Reshaping a nanobody against the regulator AlpA

The target was the DNA-binding transcriptional regulator AlpA from Micromonosporaceae, possibly a single domain of it: MAELPPPDELVGAQEIGKLLGTAKGRTKQLMASRTFPEPYVRLAGGGVWLKSEVMAWAAKHRRPRPGSDEDDQA

The binder began as this nanobody, numbered sequentially rather than by an antibody scheme: QVKLQESGGGLVQPGESLTLSCAVSVRLANVLWIGWYRQAPGKQREMVASILLDDRTRYLDSVKGRFTVSRDNTKNTVKLQMNSLKPEDTAIYYCNAYILSGGSINEYWGQGTQVTVSS

This is the structural model for those sequences.
């Protein structure tokens, strides 16, 4: 079994909103994306994710890129 | 305001037993991980036993077979049963937990409880 992640590696939905810079509703939409990482674990109060996985996902899917897809930069 | 409060420490003779309790002020169903650390004078704090949400447990090698960690979600307590105590088990024992609260994961520590095993 994997080791328990370091304390600062564990994030809930509110922390994810802060990491992505999005309000609660937008955060929920982004987290519902088919590509969003699966939770490390689900607790009664919600899911818990690994910060590194959320940040890697955000780097790939969230930040604007020069010449990004036509929908955003046409 | 999440609080962890340890109890059950004391002075015992070698071979005796103690039960430590950690009272958690929120539902354990929101506790990702909870465990016991200890620190003897002049030594670094070390993990002694832990229990995950799915009840898997881990132990420091030197306490395996003597110590048992368990939790009671209905009483919001985690216990450390310490059997066959030895002088090297003398330390301050701390409860430590990672708890989901308001969509955030935070780390909490108790104040500590002294366990002294005399010879």
């Amino acid at each position: 079994m994997a080791e328990l992640p370091p304390p600062d590696e564990l994030v809930g939905a509110q922390e994810i909103g802060k990491l992505l810079g999005t309000a609660k509703g937008r955060t929920k939409q982004l987290m519902a994306s088919r590509t969003f990482p699966e939770p490390y674990v689900r607790l009664a109060g919600g899911g818990v994710w690994l910060k590194s996985e959320v940040m890697a996902w955000a780097a790939k899917h969230r930040r604007p890129r020069p010449g990004s897809d036509e929908d955003d930069q046409a | 305001q999440v609080k962890l409060q340890e109890s059950g420490g004391g002075l015992v003779q070698p071979g005796e037993s103690l039960t430590l309790s950690c009272a958690v002020s929120v539902r354990l169903a929101n506790v990702l991980w909870i465990g016991w650390y200890r620190q003897a004078p002049g030594k670094q704090r070390e993990m002694v036993a832990s229990i995950l949400l799915d009840d898997r447990t881990r132990y420091l090698d030197s306490v395996k077979g003597r110590f048992t960690v368990s939790r009671d979600n209905t009483k919001n307590t985690v216990k450390l049963q310490m059997n066959s105590l030895k002088p090297e088990d003398t330390a301050i024992y701390y409860c430590n937990a990672y708890i989901l609260s308001g969509g955030s994961i935070n780390e909490y520590w108790g104040q500590g409880t002294q366990v002294t095993v005399s010879s």

The site on the target comprised loop residues E3, L4, P5, L10, V11, G12 and G45, helical residues P7, D8, A13, Q14, E15 and K28, and strand residues Y40, V41, L43, G46, G47 and V48. All structures and binding changes described here were computed, and none was observed experimentally. Each candidate was built on the baseline, meaning the best design up to that point. Substitutions always refer to the binder.

The first candidate was Y98→L/G102→D, both in CDR3. Y98 had rested on the target's P7, while G102 only grazed its Q14. The predicted verdict on binding was favorable, and this became the baseline. L98 and D102 kept the same partners, so the contacts did not explain the gain or assign it to either substitution.

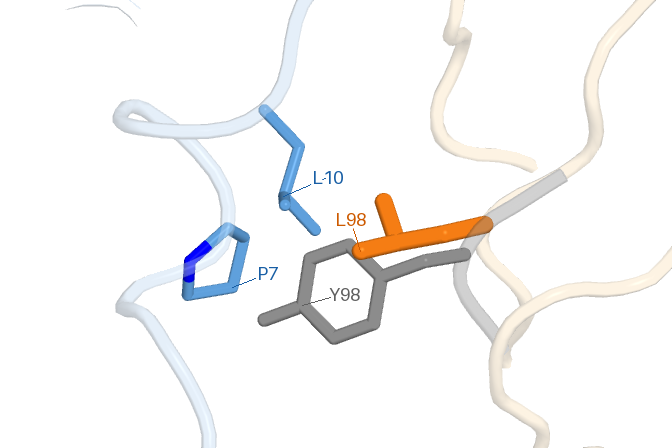
Y98→L beside target P7 and L10, with the old side chain gray, the new one orange and target residues blue. Dashes in these pictures mark polar contacts in a single prediction; the text goes by what most predictions agree on, which may be fewer bonds.

L100→F replaced a CDR3 leucine that lay against the target's L43, G45 and G46. Here the substitution lowered predicted binding and was dropped. No reliable bound arrangement emerged. Perhaps the rigid ring was hard to accommodate with this baseline's neighboring residues, but there were no contacts to check that against.

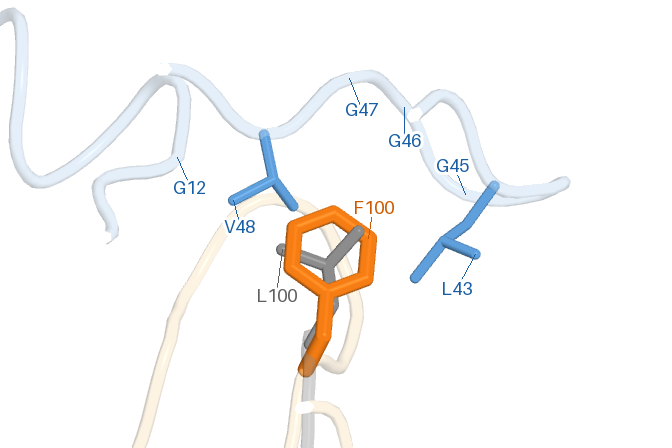
L100→F with target L43, G45, G46 and V48.

Next came L52→I/L53→V/L98→W/I105→V. In CDR2, L52 had touched the target's L4 and L53 its L43. In CDR3, L98 sat on P7, while I105 met target L10, V11 and V48 and hydrogen-bonded to E15 through its backbone. Introducing the set improved predicted binding, and all four were carried forward. Those contacts survived, V53 also reached V41, and the binder's L32 and L100 both gained V48. The nonpolar surfaces probably fitted together better, though no single substitution could be credited.

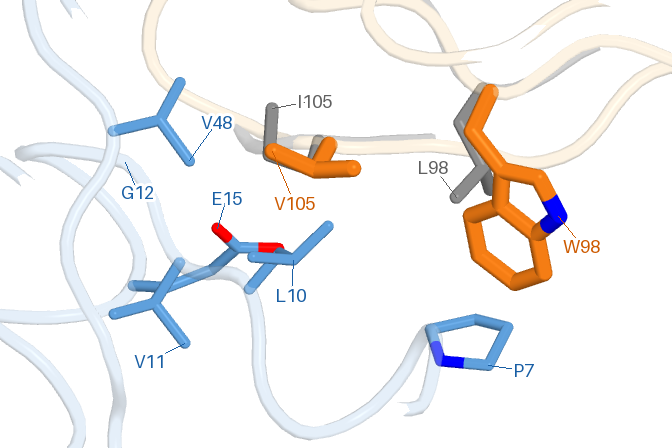
I105→V and L98→W among target P7, L10, V11, E15 and V48.

L32→V shortened a CDR1 side chain that leaned on the target's L10, L43 and V48. Predicted affinity hardly departed from the baseline, so leucine stayed. Valine reached the same residues and the binder's W33 picked up P7, suggesting that a smaller hydrophobic group sufficed here.

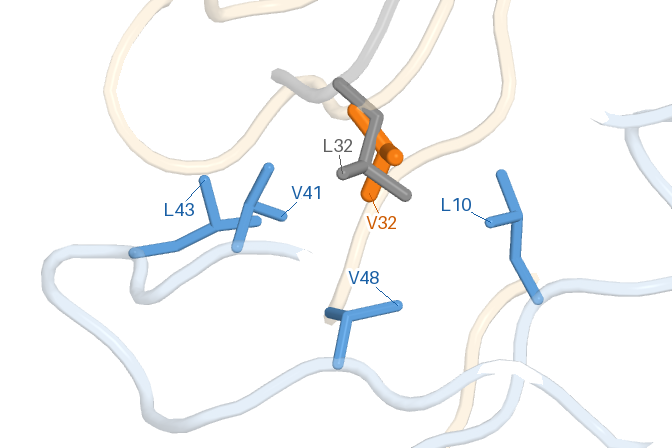
L32→V facing target L10, V41, L43 and V48.

R27→T/R58→G/W98→A/G103→P touched all three CDRs. R27 and R58 had only brushed the target's A44 and E3, respectively, but W98 covered P7, and G103 made backbone-to-backbone hydrogen bonds with A13 and Q14. The combination was strongly unfavorable for predicted binding and was discarded. The model could not place it with confidence. Proline lacks an amide hydrogen and may have broken the backbone pairing, while alanine would leave P7 largely uncovered. Neither effect was isolated.

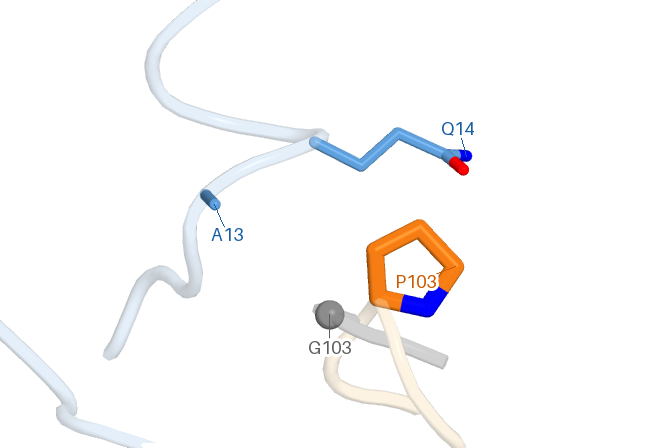
G103→P next to target A13 and Q14.

In L32→Y/L100→I, both original leucines had contacted the target's L43 and V48, with L32 also on L10 and L100 on G45 and G46. The computed verdict was unfavorable, and the baseline stood. I100 kept its partners, while Y32 lost V48 and hydrogen-bonded to the P7 backbone. The binder also added contacts from W33 to P7, W98 to D8 and the D102 backbone to G45. More contacts evidently did not guarantee a better fit; tyrosine's bulk or isoleucine's branching may have been awkward.

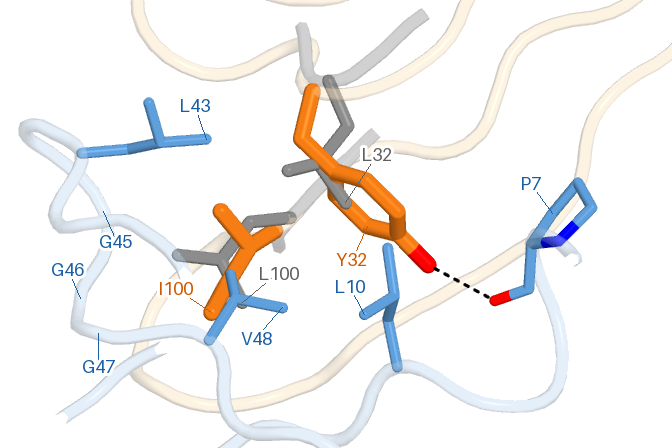
L100→I and L32→Y around target P7, L10, L43 and V48.

I34→M/L100→F/G103→D followed. I34 in CDR1 had no lasting contact with the target, L100 lay across its L43, G45, G46 and V48, and G103 paired with its A13 and Q14 backbone. Here the substitutions raised predicted binding and formed the new baseline. M34 stayed off the interface, F100 covered the same patch, and D103 kept the pairing while also pressing on A13. The binder's W33 moved from L4 to P7, R56 gained L4 and W98 gained D8, while N30 lost its bond to G45 and L32 left L43. Glycines expose a flat backbone surface that can suit an aromatic ring. Since L100→F alone had fared poorly earlier, its value probably depended on the surrounding substitutions.

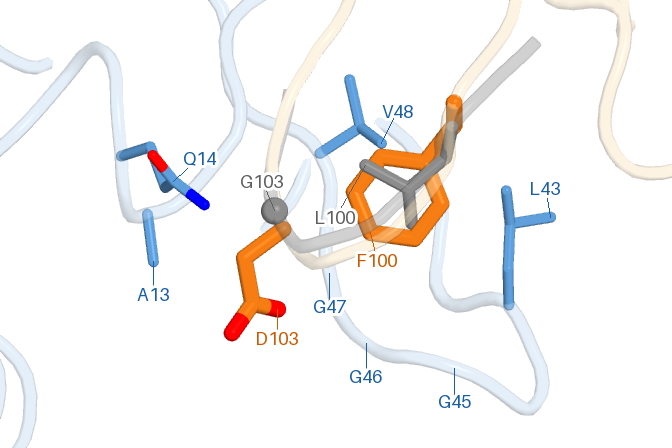
L100→F and G103→D with target A13, Q14, L43, G45, G46 and V48.

A29→E/V105→I altered a CDR1 alanine that skimmed the target's L43 and a valine that touched V11 and bonded to E15 through its backbone. Introducing the pair brought a large decline in predicted binding, and it was rejected. E29 still only skimmed L43, I105 added L10, and the binder's W98 lost D8. These small shifts did not explain so large a fall, although a charge beside hydrophobic L43 might have been costly.

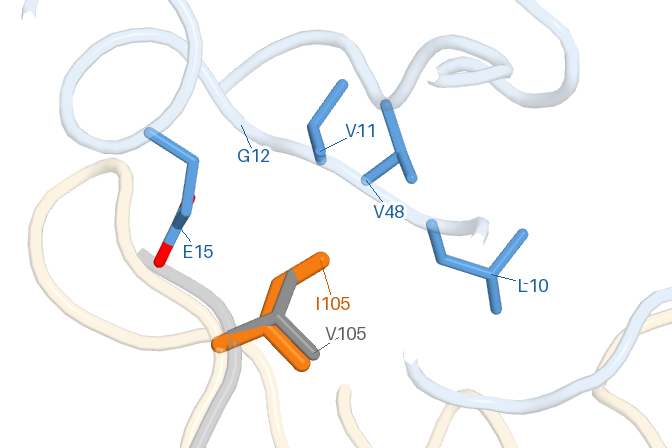
V105→I near target L10, V11, E15 and V48.

R58→N removed a CDR2 arginine that formed a salt bridge with the target's E3 and lay against L4. Predicted affinity stayed about level with the baseline, which was retained. N58 kept L4 without the salt bridge, suggesting that this charge pair contributed little, as is common where water can compete.

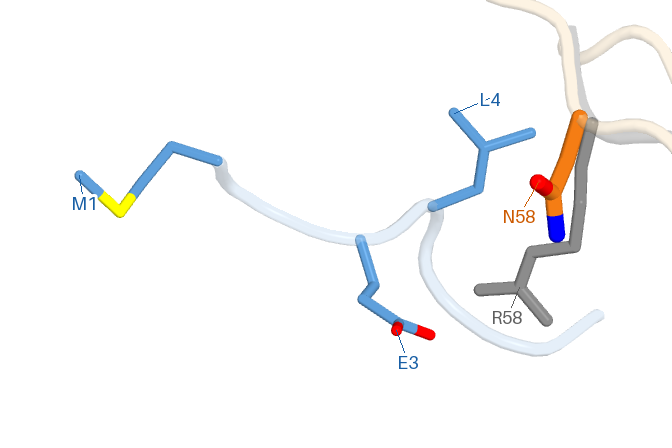
R58→N by target M1, E3 and L4.

W33→Y exchanged the CDR1 ring that sat on the target's P7. The substitution was neutral for predicted binding and was not adopted. Y33 also sat on P7, so either aromatic face seemed able to cover the proline.

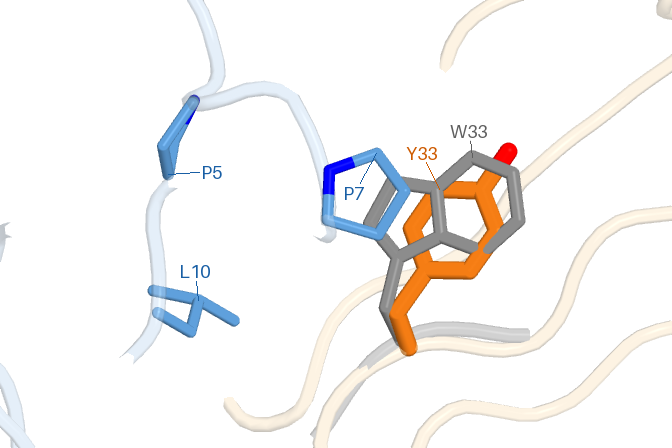
W33→Y with target P5, P7 and L10.

F100→L/D103→G/S104→T restored two earlier residues and changed a CDR3 serine. F100 had covered the target's L43, G45, G46 and V48, D103 had engaged A13 and Q14, and S104 had touched Q14 and hydrogen-bonded to E15. The predicted verdict was unfavorable, leaving the baseline in place. L100 kept its partners, G103 kept only the backbone bonds, and T104 touched E15 without bonding to it. Elsewhere, the binder's N30, V53 and V105 gained contacts while L32, W33 and R56 lost some. Reduced packing at 100 and 103 or the missing E15 bond could each have mattered.

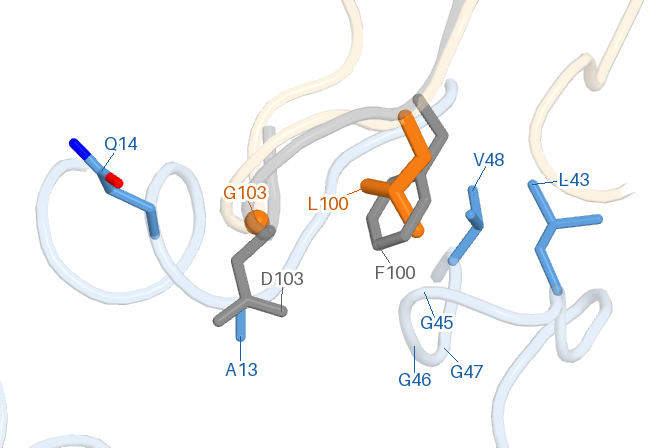
F100→L and D103→G beside target A13, Q14, L43, G45, G46 and V48.

R58→G/D102→G stripped two side chains. R58 had engaged the target's E3 and L4, while D102 bonded to Q14 through its backbone. Here predicted binding held steady, so neither was kept. G58 scarcely reached L4, but G102 preserved the Q14 bond, which needed no side chain. The binder's W33 gained a hydrogen bond to the P5 backbone, and V105 touched E15. Both side chains appeared dispensable, unless these gains masked a cost.

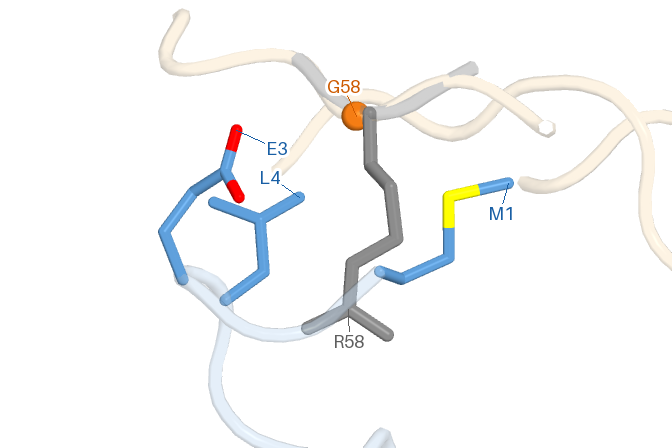
R58→G near target M1, E3 and L4.

R56→Y replaced a CDR2 arginine that lay on the target's L4 and hydrogen-bonded to Y40. Introducing it produced a decline in predicted binding, and arginine remained. Y56 kept L4 but lost the Y40 bond. Arginine's long, flexible chain probably supplied both packing and a polar tip in a way the stiff ring could not.

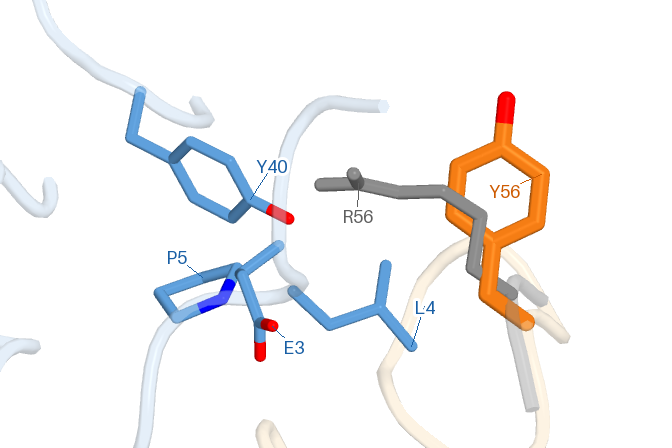
R56→Y with target E3, L4, P5 and Y40.

Then came L32→N/T57→P/S104→G. L32 had contacted the target's L10 and V48, T57 in CDR2 lay at the fringe of L4, and S104 engaged Q14 and E15. Predicted affinity fell far below the baseline, and the candidate was set aside. No dependable complex was obtained. A polar amide on a hydrophobic patch, a proline constraining the backbone and the loss of serine's hydroxyl were all plausible causes.

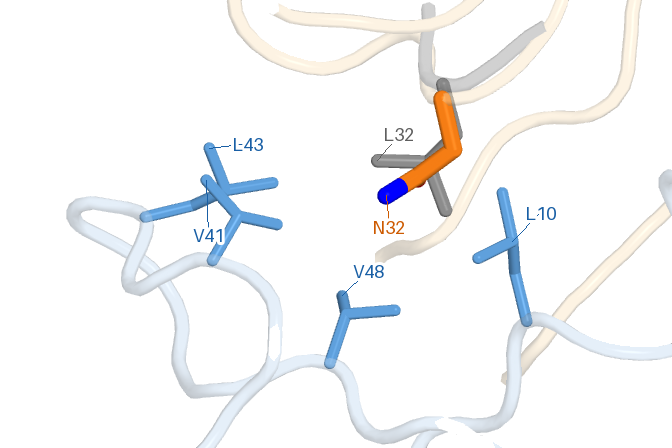
L32→N overlaid on the baseline's pose, with target L10, V41, L43 and V48.

In D54→G/W98→Y/S104→T, D54 of CDR2 had hydrogen-bonded to the target's Y40, W98 had spanned P7 and D8, and S104 had touched Q14 and bonded to E15. The set was unfavorable for predicted binding and was not retained. G54 lost steady contact, Y98 reached only P7, and T104 bonded to Q14 while merely touching E15. Both threonine candidates thus lacked the serine's E15 bond, which hinted at its value, though each carried other substitutions.

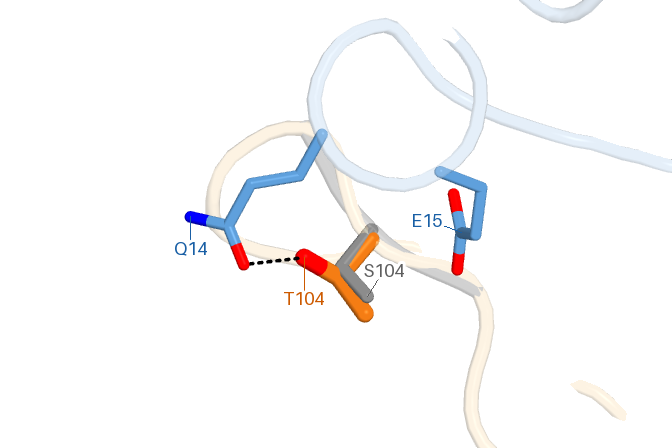
S104→T against target Q14 and E15.

L32→V was tried again, now on a baseline whose leucine touched the target's L10 and V48. The predicted verdict was favorable, and the substitution was kept. V32 touched only V48, while the binder's W33 took up L10, V53 gained L43 and R56 settled against Y40. The shorter side chain probably let its neighbors approach. Its earlier neutrality suggested that this benefit depended on M34, F100 or D103, acquired in between.

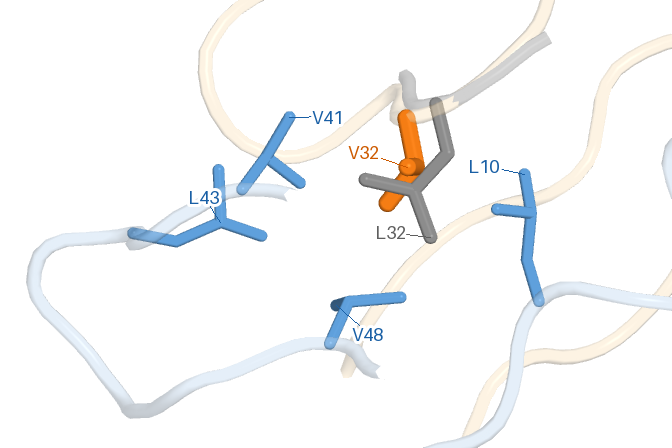
L32→V alongside target L10, V41, L43 and V48.

That candidate was the best overall, with a confidently modelled interface and far better predicted binding than the start: QVKLQESGGGLVQPGESLTLSCAVSVRLANVVWMGWYRQAPGKQREMVASIIVDDRTRYLDSVKGRFTVSRDNTKNTVKLQMNSLKPEDTAIYYCNAWIFSDDSVNEYWGQGTQVTVSS

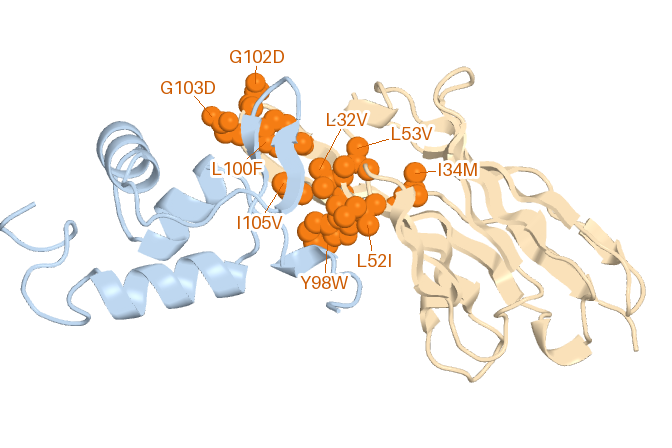
The final complex, with the target pale blue, the binder pale orange and side chains that differ from the start as orange spheres.

Taken together, the predictions favored closely fitted hydrophobic coverage of the target. The binder's compact V32 and V105 met target V48, with V105 also on L10 and V11, while I52 covered L4 and Y40 and V53 covered V41 and L43. Aromatic W33 and W98 lay on P7, with tyrosine tolerated at 33. F100 covered L43, G45, G46 and V48, but was favored only in combination with other substitutions.

On the polar side, the predictions favored CDR3 backbone bonds from binder positions 102, 103 and 105 to target A13, Q14 and E15. They also favored a small hydroxyl at 104 for E15 and arginine at 56 for Y40. D103 formed a salt bridge with target K28 in the final model, though its worth was never tested separately. The side chains at 58 and 102 appeared to matter little.

The clearest single substitution to avoid was tyrosine at 56. The predictions also disfavored candidates with tyrosine or asparagine at 32, glutamate at 29, proline at 57 or 103, alanine at 98, or a replacement for S104, although each of these came with other changes.